Side-chain replacements in a nanobody against Enterococcus FliS

The target is the flagellar export chaperone FliS from Enterococcus: MKMYQKKPDQYLKNQVMSASPNKLIEMLMEAGIKNIRLGVLALEMKQVVKAGEYFIKAQDIVSELRYSINSEIESEIPDQLIQLYDFMYNQLVIGNVDQDIQVLQDVQKMLTELLETWKELTEQQ

The starting nanobody is: QVQLVESGGGLVQPGGSLRLSCAASGFPNGFSDAIVMGWFRQAPGQGLEAVAAIELDGGVTLYADSVKGRFTISRDNSKNTLYLQMNSLRAEDTAVYYCAADTNKYITSLGNLDYWGQGTLVTVSS

In silico complex, binder last:
């Protein structure tokens, strides 16, 4: 995994849009969505223990995404992303405990929309 | 055009075994496009029940409690075929069995799979 780093003269866009870190973030988002999907599928088949394993993996992935954000960028975007990931994490915990498929699918949708936005930004390169 | 075709159904006695096959064709990138596949069944007068599901990498399988330990789902990506090995069959397993697949990498629900086969009848009777 390439370390994200700040360079003195780099534009904010270039730091956020780096191809190496961008692909890693894309892969993490896809893995998060996959684990939520598998967890929901497991709940629909009444496999509560297996579902919990998938939701915990999704929580770990969201945590990794949260802590990968470069807070050195002077913009509202990093703080907004941190807040969004913290919300997703909390909702995954709540949805897992309550076995609430709607809450879990809402997180899946949020992460999917974030991934789609991320892909659009990276495809402009 | 994606097609799913089930085979292997038939009449079997309680305690017997059957292996269902689902041949898949028409996926633009082959069987790897089928991110989730599953077997579903519908007994006469009953709703559709998810029986088993398998994720693309084949290492993740899910089973309804009613079939755990008796049924095994598998996929052979080189043959573009999904299988359901059914052992220790019971009368309540009598149903039309459907193969289904979803190509959506991001959002999937067992109630919303994109592609369905026409079904194969399994009858478990003395």
């Amino acid at each position: 995994m390439k370390m994200y780093q700040k360079k003195p003269d780099q534009y904010l866009k270039n730091q956020v849009m780096s191809a190496s870190p961008n692909k890693l973030i894309e892969m993490l988002m896809e893995a998060g969505i996959k684990n939520i999907r598998l967890g929901v599928l497991a709940l629909e088949m009444k496999q509560v223990v297996k579902a919990g394993e998938y939701f915990i993996k999704a929580q770990d992935i969201v945590s990794e995404l949260r802590y990968s954000i470069n807070s050195e960028i002077e913009s509202e975007i990093p703080d907004q992303l941190i807040q969004l990931y913290d919300f997703m994490y909390n909702q995954l915990v709540i949805g897992n405990v309550d076995q609430d498929i709607q809450v879990l699918q809402d997180v899946q949708k949020m992460l999917t929309e974030l991934l789609e936005t991320w892909k659009e930004l990276t495809e402009q390169q | 055009q994606v097609q799913l075709v089930e085979s292997g159904g038939g009449l079997v006695q309680p305690g017997g075994s059957l292996r269902l096959s689902c041949a898949a064709s028409g996926f633009p990138n082959g069987f790897s496009d089928a991110i989730v596949m599953g077997w579903f069944r519908q007994a006469p007068g009953q709703g559709l029940e998810a029986v088993a599901a398998i994720e693309l990498d084949g290492g993740v399988t899910l089973y309804a409690d009613s079939v755990k330990g008796r049924f095994t789902i598998s996929r052979d990506n080189s043959k573009n075929t999904l299988y359901l090995q059914m052992n220790s069959l019971r009368a309540e397993d009598t149903a039309v069995y459907y193969c289904a697949a979803d190509t959506n990498k991001y959002i999937t629900s067992l109630g919303n799979l994109d592609y369905w086969g026409q079904g194969t009848l399994v009858t478990v009777s003395s």

The site is mostly helical. Target L38, L41, A42 and M45 form a hydrophobic patch bordered by K34, R37, E44 and K50 and covered largely by the binder's CDR2, while CDR3 also reaches a second stretch around target Q108 and T112. Numbering is sequential along each chain and follows no antibody scheme. All structures and binding outcomes are predictions, with no measurements behind them.

Mutant L62Y+K105L has diminished predicted binding relative to the start, which is retained. Binder L62 originally rests on target L41, A42, M45 and K50, and binder K105 has a backbone hydrogen bond to target R37. The mutant cannot be placed reliably, so its contacts offer no explanation.

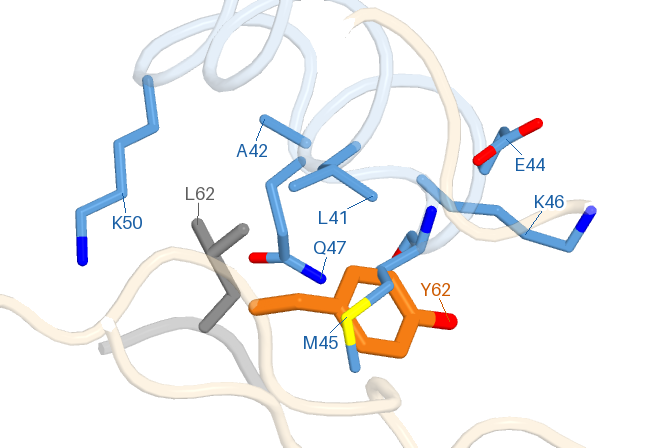
L62Y is overlaid on the earlier pose, with the old side chain gray, the new one orange and target residues, including L41, M45 and K50, blue. Dashes in these pictures mark polar contacts in a single prediction; the discussion ignores those that don't recur across predictions.

For I107R+G111Y, the prediction is far better binding than the start. Binder I107 lies against target Q108, K109 and T112, whereas the arginine only grazes target R37. The tyrosine adds packing on target E44 that glycine lacks. Either replacement could be responsible, and both are carried forward.

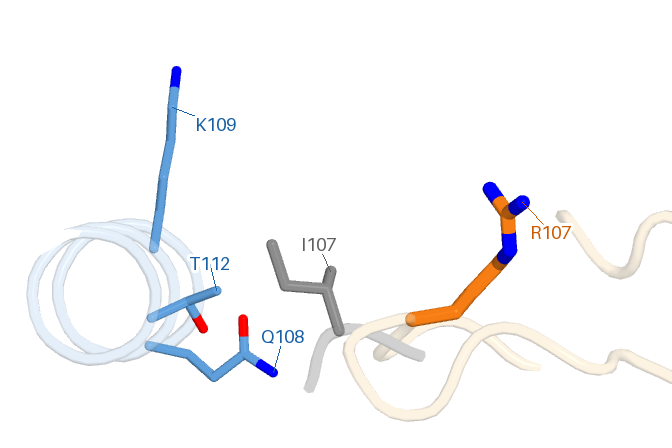
I107R is shown with target Q108, K109 and T112.

The T108R variant should bind less tightly than the best design so far and is dropped. The threonine fits against target R37, V40 and Q108 and hydrogen-bonds to Q105; arginine has only a backbone hydrogen bond to Q105. A long cationic chain probably fits poorly beside target R37.

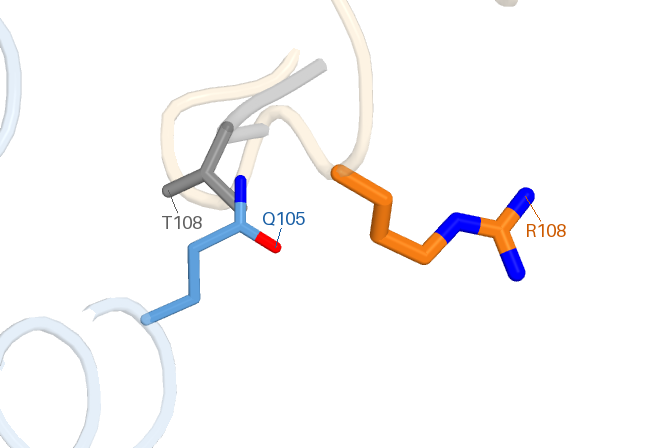
T108R is shown with target Q105, the old binder overlaid on the new pose.

E55D+L62W is predicted to be a far worse binder than the best design so far and is set aside. Beforehand, binder E55 forms a salt bridge with target R37 and binder L62 covers the hydrophobic patch; afterwards, no dependable pose emerges. The indole may be too bulky, although its effect is not isolated.

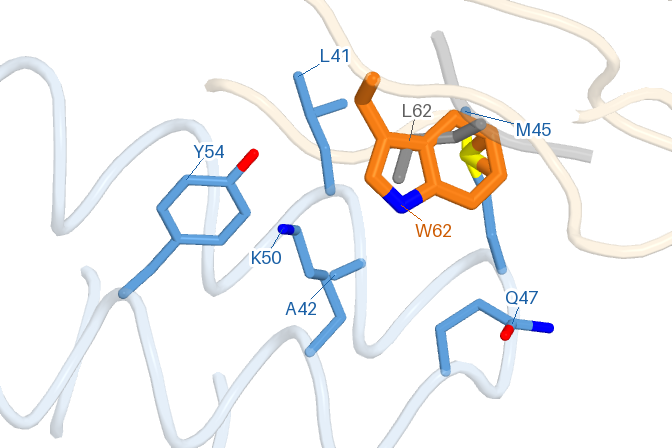
L62W is shown with target L41, A42, M45 and K50.

V60A+Y106K leaves the modelled hold on the target about as it was, and neither replacement is kept. Alanine, like valine, touches target L38. The lysine gives up the tyrosine's packing on target I33 but forms salt bridges with E113 and E116, which may offset losses such as binder L62's contact with target M45.

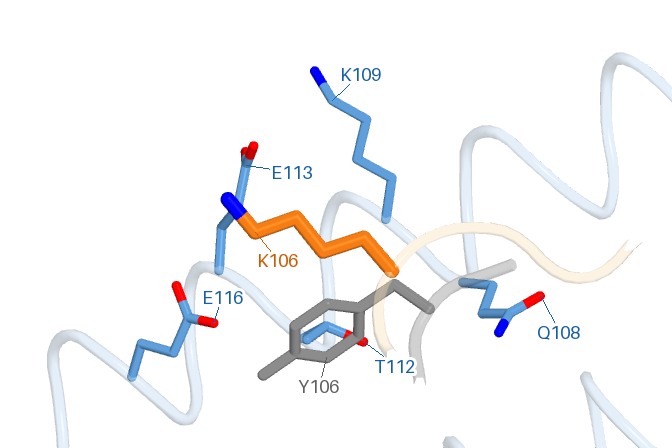
Y106K is shown with target K109, T112, E113 and E116, the old binder overlaid on the new pose.

Following Y106W+S109I, the target is expected to be bound far worse than by the best design so far, which stands. Of the tyrosine's partners, tryptophan keeps only target T112. Isoleucine has no hydroxyl to reproduce the serine's hydrogen bond to target E44, and the salt bridge from binder E55 to target R37 also disappears.

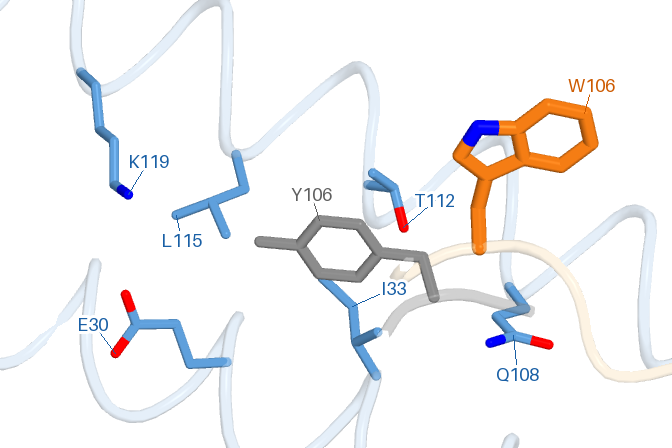
Y106W is shown with target I33, Q108, T112 and L115.

Mutant E55D+V60P shows enhanced predicted binding and becomes the best design so far. The shorter acid keeps the salt bridge to target R37, and proline touches target K34 as well as L38. Binder V36 and T108 gain packing on target R37 and L41, respectively, suggesting a closer overall fit.

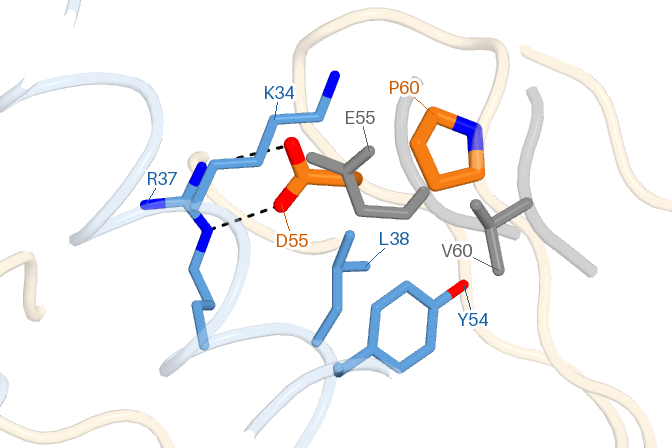
E55D+V60P is shown with target K34, R37, L38 and Y54.

For T61E+L110N, far worse binding is predicted, and the pair is discarded. Binder L110 packs against target L41, E44 and M45, whereas asparagine merely brushes target Q105. Position 61 loses its backbone hydrogen bond to target K50, and the binder shifts. Removing nonpolar cover from the patch is a plausible cause.

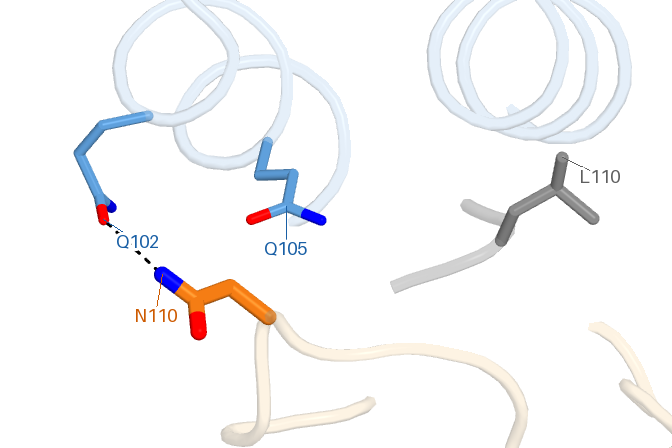
L110N is shown with target Q102 and Q105, the old binder overlaid on the new pose.

The D55E+Y106D variant should bind less tightly than the best design so far and is not kept. Binder Y106 by now lies along target K109, T112, E113 and E116, and aspartate retains only K109. Either acid at binder position 55 pairs with target R37, so the cost may lie in exchanging a broad ring for a negative charge near two target glutamates.

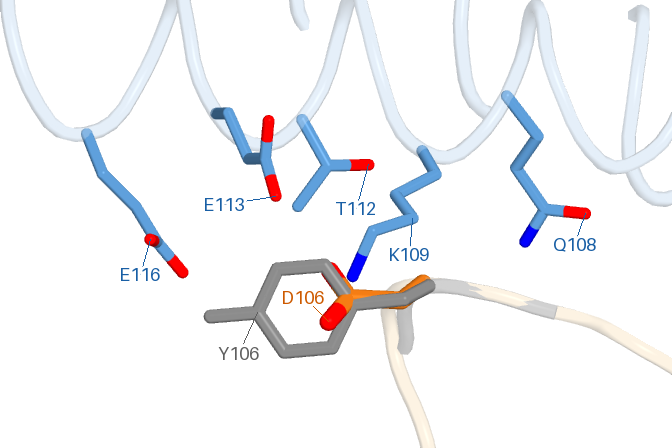
Y106D is shown with target K109, T112, E113 and E116.

D102T is computed to be a better binder than the best design so far and is carried forward. Neither residue touches the target steadily. Binder R107 gains packing on target K109 while binder T108 loses it on target L41, so the contacts do not explain the gain. An indirect effect on CDR3 shape is possible.

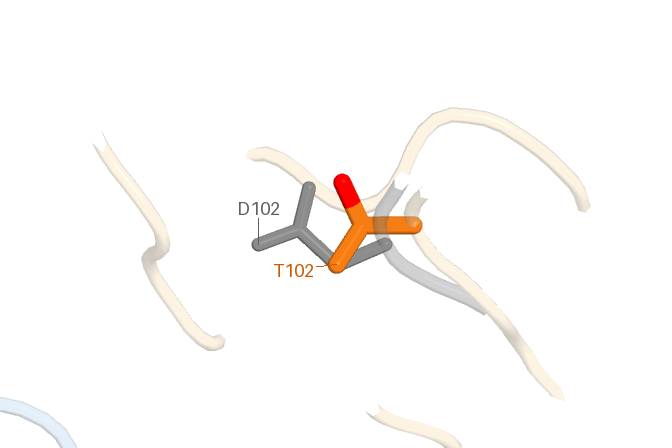
D102T is shown with no target residue close enough to draw.

D57S+Y106L leaves the predicted hold looser than that of the best design so far, which is retained. Serine reduces a salt bridge with target K34 to a hydrogen bond. Leucine keeps target K109 and T112 but misses E113 and E116. Both losses may contribute.

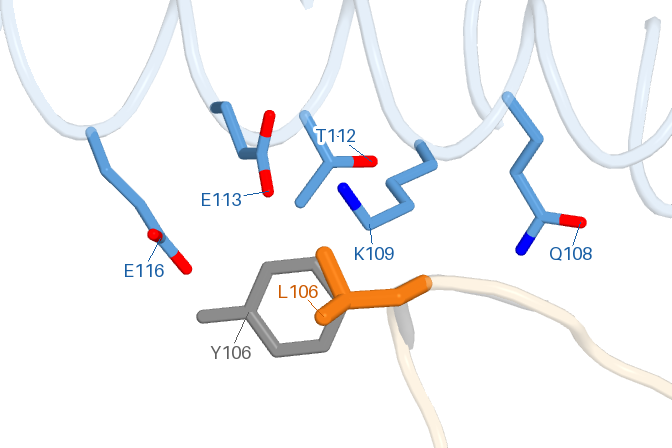
Y106L is shown with target K109, T112, E113 and E116.

Following P60S+Y111N, the target is expected to be bound better, and this mutant becomes the best design so far. Serine keeps target L38 but loses K34, and asparagine scarcely reaches target E44, with which the tyrosine packs and hydrogen-bonds. These thinner contacts do not account for the improvement, but the ring at binder position 111 appears dispensable.

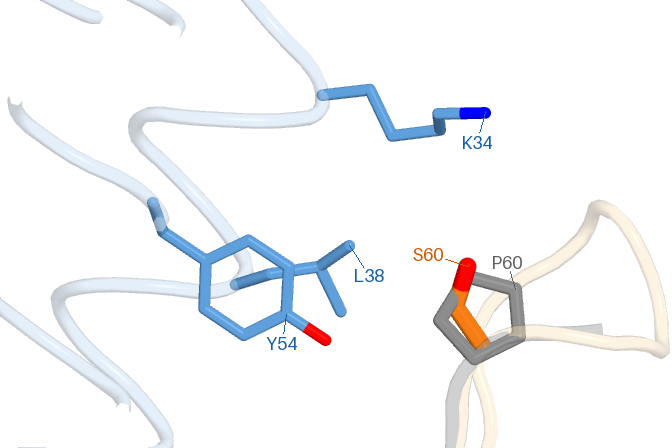
P60S is shown with target K34, L38 and Y54.

Mutant S60P+R107T has diminished predicted binding against the best design so far and is dropped. Proline regains target K34, while threonine stays against target Q105 but lacks the salt bridge that arginine now makes with target D106. That charge pair may matter, though the proline could share responsibility.

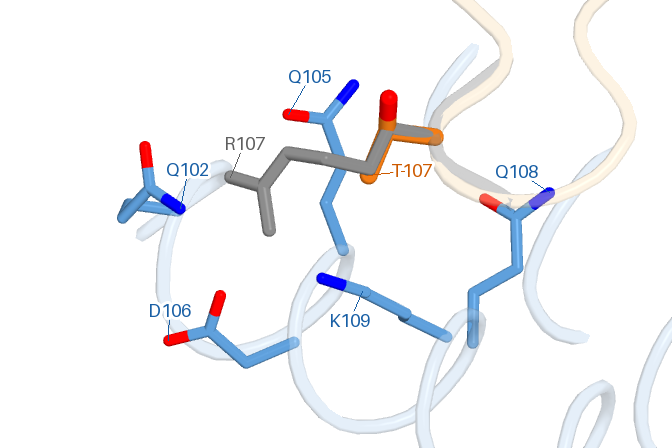
R107T is shown with target Q105, D106 and K109.

For I35T+L62Y, the prediction is far worse binding, and neither replacement is kept. Threonine largely loses the isoleucine's packing on target R37. Tyrosine retains the leucine's partners and adds a hydrogen bond to the backbone of target L38, yet binder V36 and S60 lose contact with target R37 and L38, respectively. The larger ring may displace its neighbors.

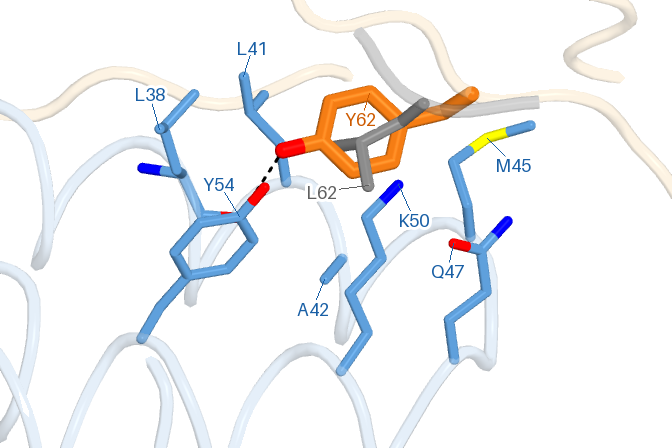
L62Y is shown with target L38, L41, A42, M45 and K50.

The R107V+N111S variant should bind less tightly than the best design so far, which stands. Valine rests on target Q105 and K109 but cannot pair with D106, and binder position 111 remains marginal to target E44. As with threonine at 107, losing the positive charge is a plausible cost.

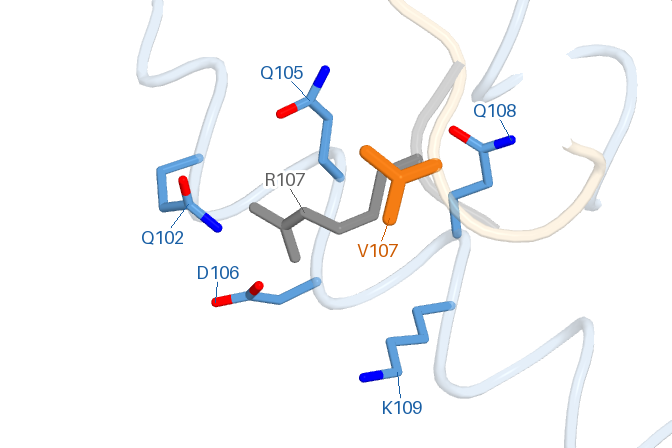
R107V is shown with target Q105, D106 and K109.

L62M+T108R is predicted to be a far worse binder than the best design so far and is discarded. It replaces both the leucine on the hydrophobic patch and the threonine that links target R37, Q105 and Q108. No trustworthy pose is available to show new contacts, but the result agrees with the earlier penalty for T108R alone.

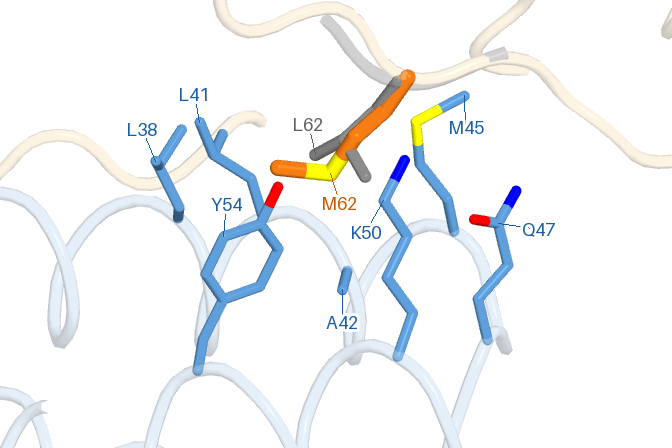
L62M is shown with target L41, A42, M45 and K50.

The best design overall carries E55D+V60S+D102T+I107R+G111N. Its interface is modelled with confidence, and it is predicted to bind far better than the start. Its sequence is: QVQLVESGGGLVQPGGSLRLSCAASGFPNGFSDAIVMGWFRQAPGQGLEAVAAIDLDGGSTLYADSVKGRFTISRDNSKNTLYLQMNSLRAEDTAVYYCAATTNKYRTSLNNLDYWGQGTLVTVSS

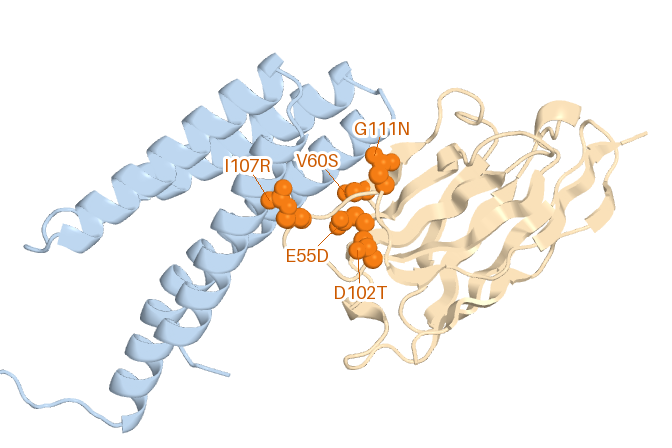
The final complex is shown with the target pale blue, the binder pale orange and side chains that differ from the start as orange spheres.

The predictions favor a binder that covers target L41 and M45 with leucines at 62 and 110 and matches the surrounding charges: binder D55 with target R37, binder D57 with target K34, and binder R107 with target D106. In CDR3 they favor tyrosine at 106 along target K109 to E116, where lysine may also serve, threonine at 108 beside target R37, and serine at 109 to hydrogen-bond with target E44. Threonine is preferred to aspartate at binder position 102, and small polar residues suffice at 60 and 111.

They disfavor binders with aromatics or methionine at 62, arginine at 108, polar replacements at 35 or 110, neutral residues at 57 or 107, isoleucine at 109, or tryptophan, aspartate or leucine at 106. Only T108R and D102T are tested alone, so the other preferences are inferences from paired replacements.